User: The target is a thioesterase from Spirochaetota.

Target sequence: MEKRYKTRIYYRDTDMGGVVYYGRYLEFLEIGRTEYIRDAGMSVQDLYEKHGIISPVIEVNVRYLRPARYDDEITISVQPEKITNVKIFIKYELFNQKGDLLCVAHTVNGSIDRESFRPVRFPDEFLALWKQT

Starting binder: HRRRVIRVRANDGPGRLLADLFDMLEQAAREDRRVSFPAVVLLFGHPVDSIITFDPRRRELNIRFDIAGFS

Backbone model:
Amino acid sequence: MEKRYKTRIYYRDTDMGGVVYYGRYLEFLEIGRTEYIRDAGMSVQDLYEKHGIISPVIEVNVRYLRPARYDDEITISVQPEKITNVKIFIKYELFNQKGDLLCVAHTVNGSIDRESFRPVRFPDEFLALWKQT
Amino acid sequence: HRRRVIRVRANDGPGRLLADLFDMLEQAAREDRRVSFPAVVLLFGHPVDSIITFDPRRRELNIRFDIAGFS
């Protein structure tokens, strides 16, 4: 299920011409992903503290279609595309306030045991929440 | 090819720490030059090999992390 989040572009995000740095987009993805998981009912912190699981990015692809600029209001669209016991595949789209598509991105996030640093199945409770959303 | 150590704070995303690559990506874009380089990312103190590729003509960034067991 797609969900959308908003953030504002500030000068800390941009070069001297007001154009957002390429690397900053990764932080927008993190914001969207983090809030998606929270809204689903189990935060990233819950996974860590209650289940001993970390969920790192194992792959990211970003396609930059149109620049974001100072004072834009960015809508971060987050949509899970595929969920396995150990990986989550997520699509992102970023839009400016005019509805222009600025960026299309994908991440693959894994499930890793905090102690052993080995792949482990996501908790059943977590997998159930992603399927509802 | 220059090898870099990138530290990823806690949880799932390298987003904030990968921002340390801003200068390299911006310079590659200014030079209209594709770059691809290996890096070591520290996830919770564990070194993880990665490859970072940026192509300013395709306007595409790709990063892959080699974590054992995700093949």
């Amino acid at each position: 299920m797609e969900k959308r989040y908003k953030t504002r572009i500030y000068y800390r995000d941009t070069d001297m011409g007001g154009v957002v740095y390429y690397g900053r987009y990764l932080e927008f993805l993190e914001i969207g992903r983090t809030e998606y998981i929270r809204d689903a009912g189990m935060s990233v912190q819950d996974l860590y503290e209650k289940h001993g699981i970390i969920s790192p990015v194992i792959e990211v692809n970003v396609r930059y279609l149109r620049p974001a600029r100072y004072d834009d209001e960015i809508t971060i669209s987050v949509q899970p595309e595929k969920i396995t016991n150990v990986k989550i595949f997520i699509k992102y789209e970023l839009f400016n306030q005019k509805g222009d598509l600025l960026c299309v991105a994908h991440t693959v996030n894994g499930s890793i045991d905090r102690e052993s640093f080995r792949p482990v199945r996501f908790p059943d409770e977590f997998l159930a929440l992603w399927k509802q959303t | 090819h220059r090898r870099r150590v990138i530290r990823v704070r806690a949880n799932d995303g390298p987003g904030r720490l990968l921002a340390d690559l801003f200068d390299m990506l911006e310079q590659a874009a200014r030079e209209d030059r594709r770059v691809s380089f290996p890096a070591v990312v520290l996830l919770f103190g564990h070194p993880v090999d990665s490859i970072i590729t940026f192509d300013p003509r395709r306007r595409e960034l790709n990063i892959r992390f080699d974590i054992a067991g995700f093949s």

All structures and outcomes here are model predictions, untested by experiment.

What does F44R/F65Y do in the first trial?

Expert: Binder Phe44 contacts target Ile54, and Phe65 lies against target Val57 and Ile58. Predicted affinity is essentially unchanged, so the starting binder remains the template. Arg44 adds target Tyr48 and Tyr65 keeps the old contacts, while a salt bridge to target Glu59 disappears.

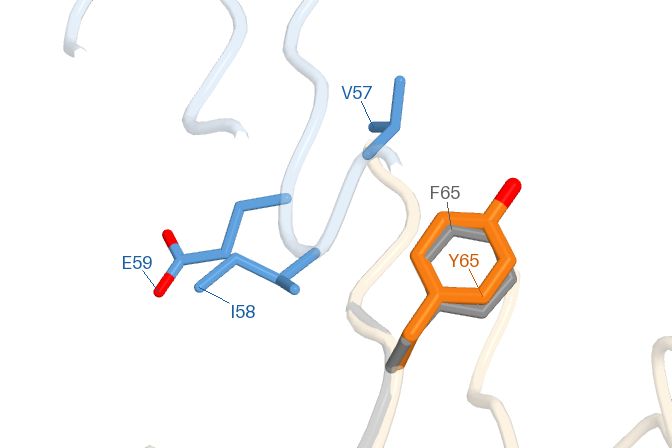
F65Y beside target Val57, Ile58 and Glu59, with the old side chain gray, the new one orange and target residues blue. Only one of the repeated predictions is pictured each time, with dashes for its possible hydrogen bonds; the discussion ignores those that don't recur across predictions.

User: What about R16E/F22E in the helix?

Expert: Arg16 grazes target Glu27 and Glu30, while Phe22 covers target Tyr21, Gly23 and Arg24. Predicted affinity holds level, and the template stays. Glu16 makes no lasting contact and Glu22 keeps only Tyr21, suggesting the ring is dispensable.

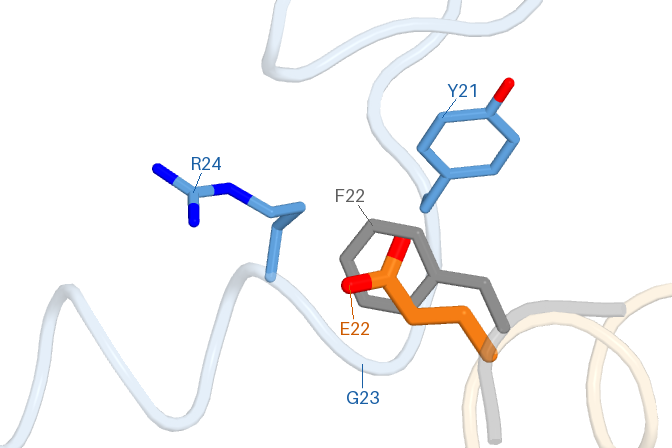
F22E near target Tyr21, Gly23 and Arg24.

User: And F22E/F44E?

Expert: These replace the rings touching target Tyr21, Gly23, Arg24 and Ile54. Predicted affinity increases, and this becomes the template. Glu22 hydrogen-bonds to the backbone of target Tyr22 and Gly23, plausibly capping the start of that helix, while Glu44 brushes target Ile54 and Arg114. F22E brings no gain alongside R16E, so the credit belongs to the pair.

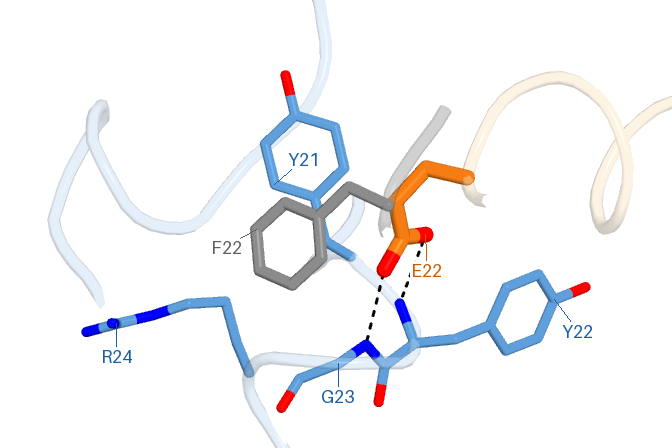
F22E with target Tyr21 through Arg24.

User: How does E22L/V48A fare?

Expert: Glu22 holds those backbone bonds, and strand residue Val48 touches target Phe117. Predicted affinity decreases. Leu22 meets target Tyr21 and Gly23, but its side chain cannot hydrogen-bond, and Ala48 falls short of the target. Either loss could matter.

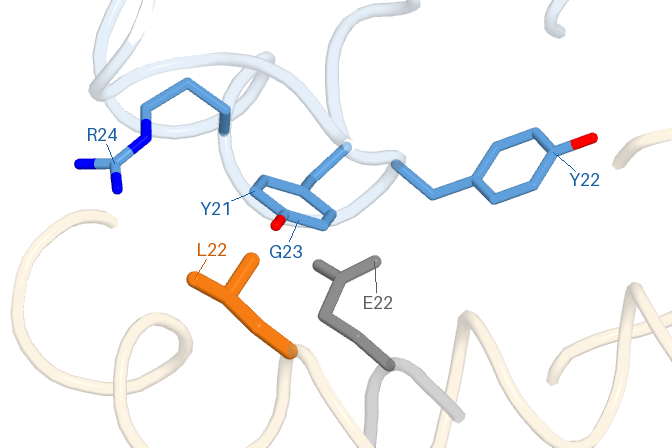
E22L with target Tyr21 through Arg24.

User: What happens with R58W/F70H in the loops?

Expert: Arg58 skims target Arg63, while Phe70 nestles among target Ile58, Val86, Lys87, Gly110, Ile112 and Pro119. The pair decreases predicted affinity. Trp58 rests against Arg63, but His70 has no stable contact, probably because this largely nonpolar pocket suits a greasier ring.

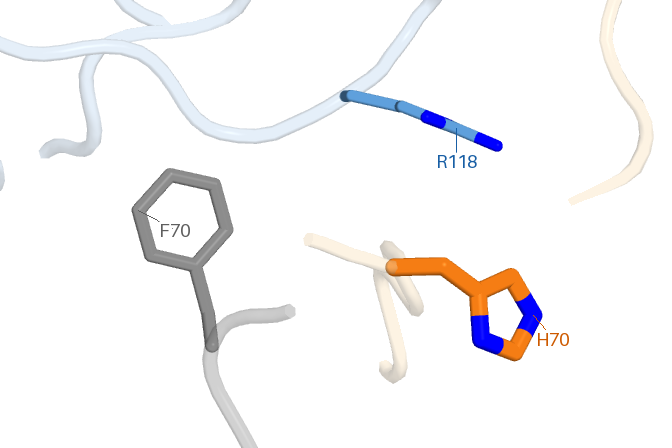
F70H with target Arg118, the old binder overlaid on the new pose.

User: And G15N/G69S?

Expert: Helix residue Gly15 lightly touches target Gly23, Leu26 and Glu27, and loop residue Gly69 grazes target Pro119. Predicted affinity decreases, even though Asn15 hydrogen-bonds to target Glu27 and Glu30 and Ser69 contacts Pro119. Binder Asn11 and Gly13 lose their hydrogen bonds, so the added bulk may displace that stretch.

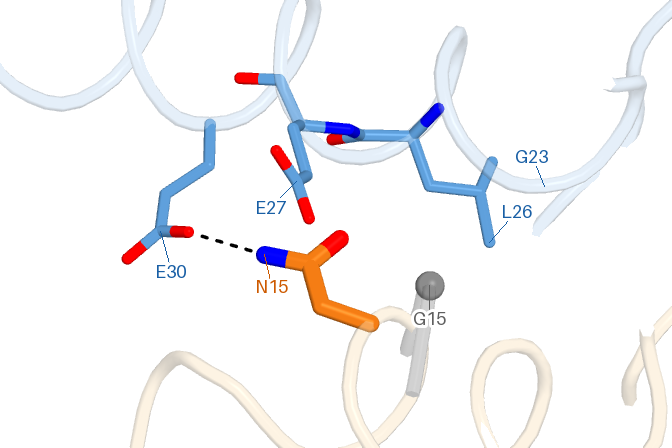
G15N among target Gly23, Leu26, Glu27 and Glu30.

User: What does R58T/E60W give?

Expert: Arg58 brushes target Arg63; strand residue Glu60 contacts it too and hydrogen-bonds to target Asn61. There is no real change in predicted affinity. The Thr58 backbone bonds to Arg63, and Trp60 spreads over target Asn61 through Arg63, apparently an even trade. Neither mutation is kept.

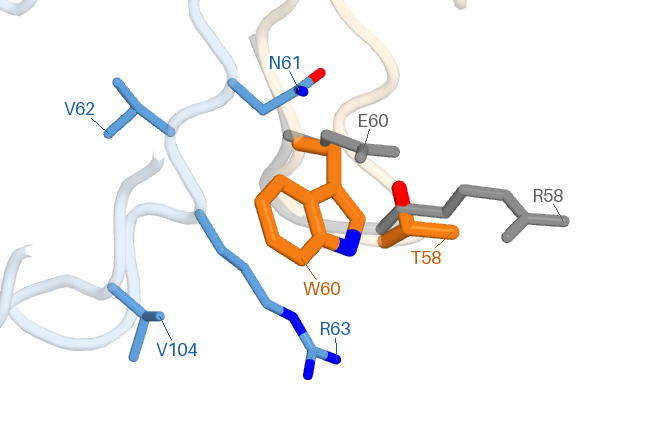
R58T/E60W by target Asn61, Val62, Arg63 and Val104.

User: How about N11E/G13S?

Expert: Loop residue Asn11 touches target Val44 and bonds to the target Ser55 backbone, while the Gly13 backbone bonds to target Glu30. Predicted affinity stays about the same, leaving the template in place. Glu11 disengages and Ser13 only skims the target, so those bonds seem expendable.

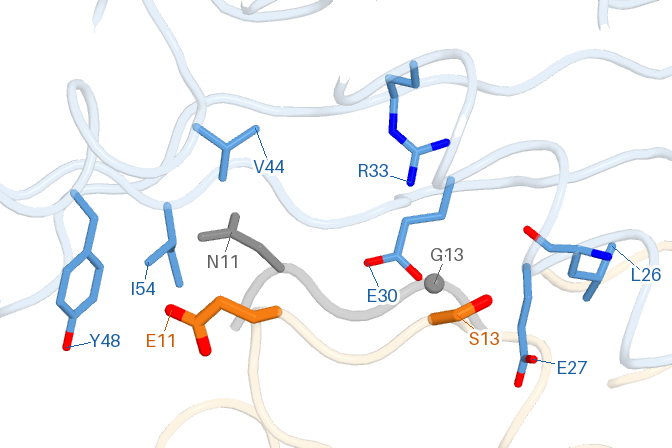
N11E/G13S with target Glu27, Glu30, Arg33 and Val44.

User: And E22L/H46F?

Expert: Glu22 bonds to the backbone of target Tyr22 and Gly23, and strand residue His46 leans on target Phe117. Here predicted affinity decreases. Phe46 preserves its contact, whereas Leu22 keeps only Gly23, making the lost helix cap the likelier cause.

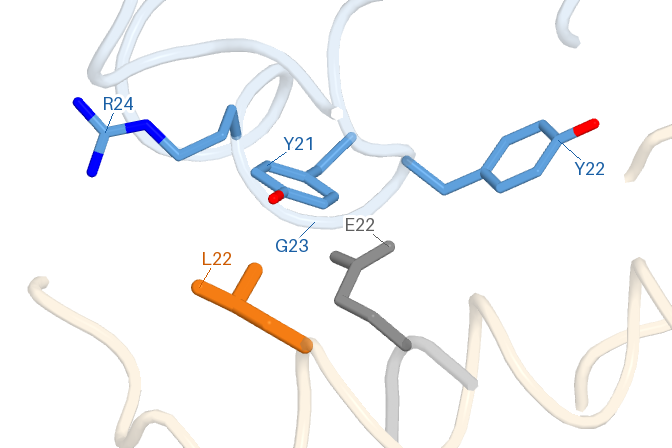
E22L beside target Tyr21 through Arg24.

User: What about E22P/L43G?

Expert: Glu22 supplies the same bonds, and strand residue Leu43 contacts target Pro56 and Phe117. The result is a decrease in predicted affinity. Pro22 touches only target Tyr21, and Gly43 loses contact. Proline in a helix and glycine in a strand may also unsettle the binder's fold.

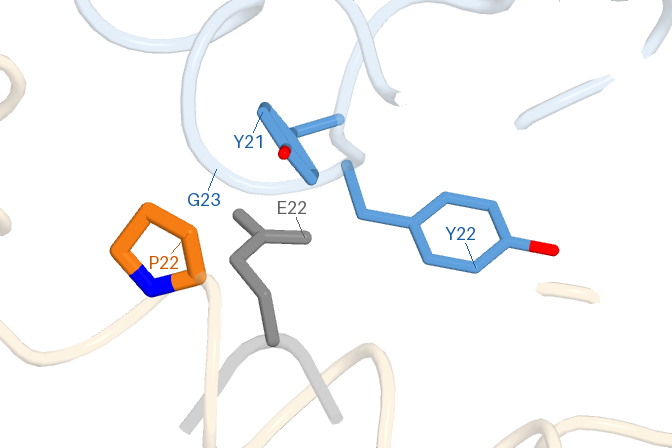
E22P near target Tyr21, Tyr22 and Gly23.

User: What follows from E44K/N62D?

Expert: Glu44 grazes target Ile54 and Arg114, while strand residue Asn62 hydrogen-bonds to target Glu59 and the Val60 backbone. Predicted affinity decreases. Lys44 lies against Ile54, and Asp62 bonds to target Asn61 instead. Charge repulsion, from Arg114 and Glu59 respectively, could contribute.

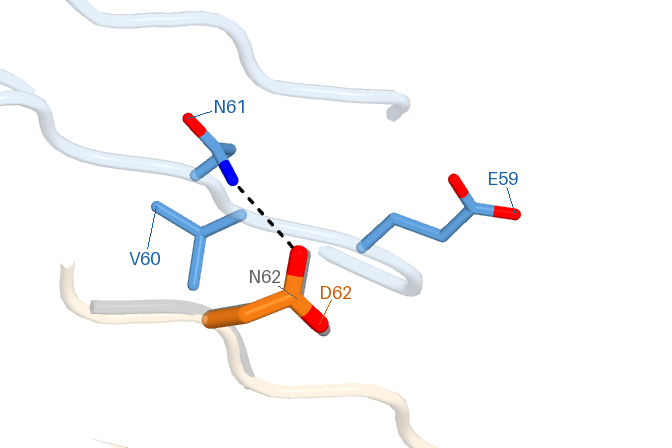
N62D opposite target Glu59, Val60 and Asn61.

User: And A10E/L61F?

Expert: Loop residue Ala10 touches target Ile54; strand residue Leu61 contacts target Tyr64 and pairs backbones with target Val62. These mutations decrease predicted affinity. Both new residues keep those contacts, which leaves the cause unclear, though binder Asn11 and Gly13 lose hydrogen bonds.

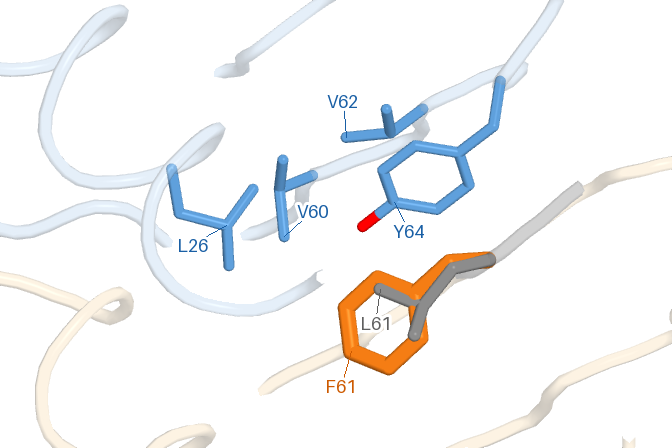
L61F among target Leu26, Val60, Val62 and Tyr64.

User: How does D12F/G15D do?

Expert: Loop residue Asp12 sits near the like charge of target Glu30, and Gly15 skims the target helix. Predicted affinity decreases, despite Phe12 contacting Glu30 and Asp15 forming a salt bridge with target Arg33. Binder Pro14 and Leu18 lose contacts with that helix, hinting at crowding.

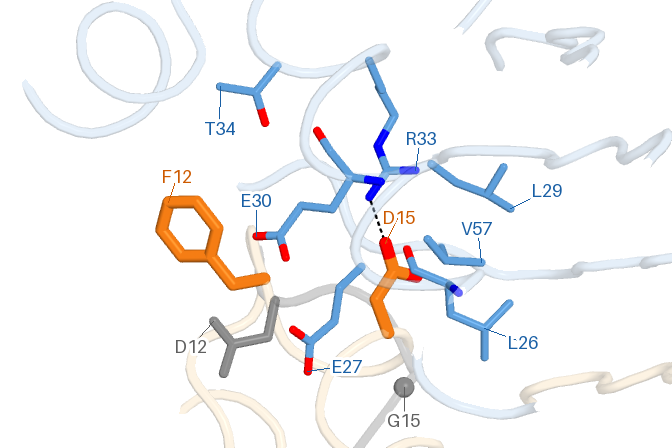
D12F/G15D with target Leu26, Glu30 and Arg33.

User: What about L18I/L43F?

Expert: Helix residue Leu18 meets target Tyr22, Gly23 and Leu26, and Leu43 meets target Pro56 and Phe117. Predicted affinity is little changed, so the template stands. Ile18 retains its partners and Phe43 keeps Phe117, suggesting both sites accept other hydrophobic shapes.

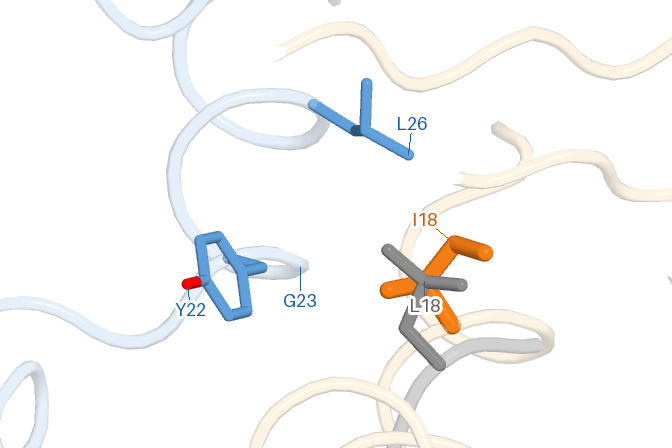
L18I against target Tyr22, Gly23 and Leu26.

User: And N11F/E22L?

Expert: Asn11 engages target Val44 and Ser55, and Glu22 engages target Tyr21 through Gly23. Predicted affinity decreases. Phe11 merely brushes target Arg33, and Leu22 keeps only Gly23. Every trial replacing Glu22 so far loses ground, which implicates it, although always alongside another mutation.

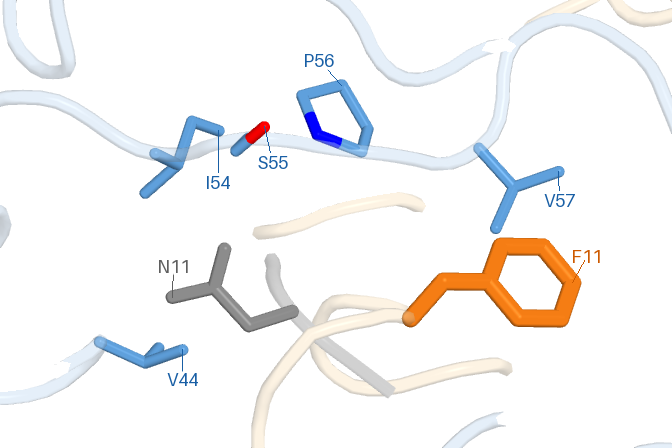
N11F with target Val44 and Ile54 through Val57.

User: What does L25T/I67M do?

Expert: Helix residue Leu25 rests on target Tyr22, and loop residue Ile67 on target Ile58 and Ile112. Predicted affinity decreases sharply. Thr25 hardly reaches Tyr22, binder Glu22 also loses its hold there, and Met67 trades Ile58 for target Pro56. Disturbing two hydrophobic patches together may explain the size of the drop.

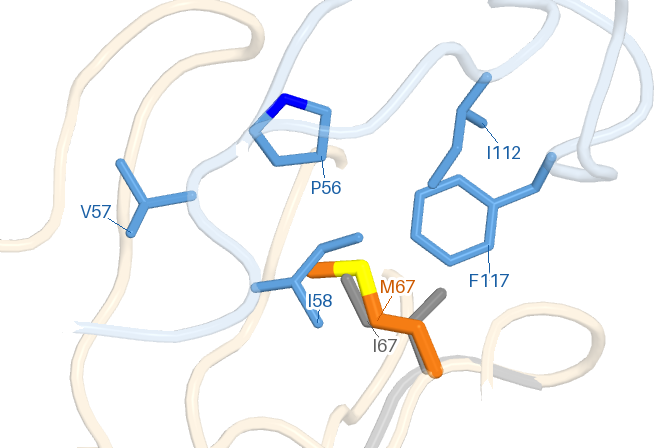
I67M near target Pro56, Ile58, Ile112 and Phe117.

User: How about G15S/L18A?

Expert: Gly15 grazes target Gly23, Leu26 and Glu27, and Leu18 contacts target Tyr22, Gly23 and Leu26. Predicted affinity increases, making this the new template. Ser15 settles against Leu26 and Glu27, while Ala18 keeps only Gly23. Binder Ala10 gains a backbone pairing with target Val57, and binder Asn11 bonds to target Arg33. Small side chains at both positions may let the helix and preceding loop seat better, but neither mutation is tested alone.

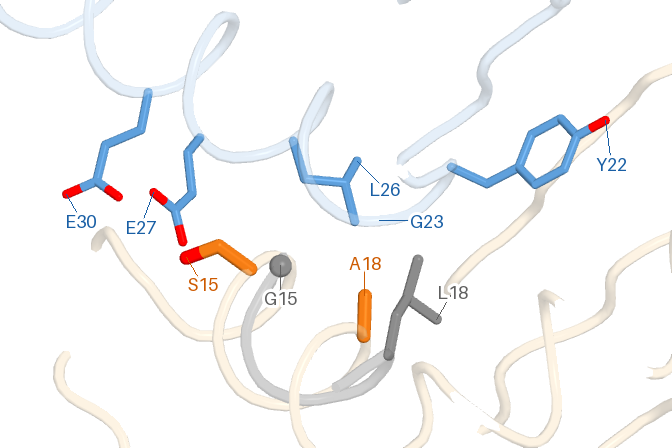
G15S/L18A facing target Tyr22, Gly23, Leu26 and Glu27.

User: And G13E/H46R?

Expert: Gly13 now has no lasting contact, and His46 touches target Phe117. This trial decreases predicted affinity. Arg46 keeps Phe117 and bonds to the target Glu115 backbone. Glu13 forms a salt bridge with target Arg33 but approaches target Glu30, and binder Ala10 loses its contacts. Repulsion and the lost backbone pairing may outweigh the new bonds.

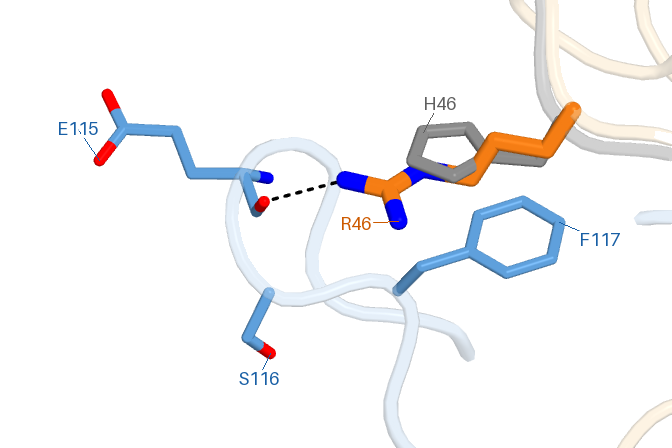
H46R beside target Glu115, Ser116 and Phe117.

User: Which design is best overall, and what does this target want?

Expert: The best carries G15S/L18A/F22E/F44E, with a confidently modelled interface and a large increase in predicted affinity over the start.

Final binder: HRRRVIRVRANDGPSRLAADLEDMLEQAAREDRRVSFPAVVLLEGHPVDSIITFDPRRRELNIRFDIAGFS

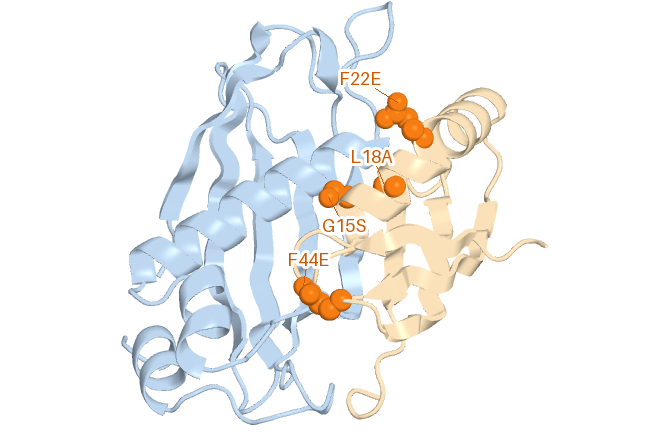
The final complex, with the target pale blue, the binder pale orange and side chains that differ from the start as orange spheres.

The predictions favor a binder strand whose residues 59, 61, 63 and 65 pair backbones with target Tyr64, Val62, Val60 and Ile58. Around it they favor hydrophobic side chains: binder Phe70 in the pocket by target Val86 and Ile112, binder Ile67 nearby, and binder Leu43 and Val48 against target Phe117.

On the binder helix, they favor small residues at 15 and 18, glutamate at 22 and retaining Leu25. Glu22 touches only target Tyr21 in the final model, where binder Glu26 bonds to the target Tyr22 backbone, so its capping role is tentative. In the loops, binder Ala10 and Glu44 lie against target Ile54.

Because the mutations come in pairs, the cautions are inferences: avoid a polar ring at binder position 70, trimming 43 or 48, acids at 13 or 62 near target glutamates, and asparagine or aspartate at 15. An added salt bridge does not ensure higher predicted affinity when neighboring contacts are lost.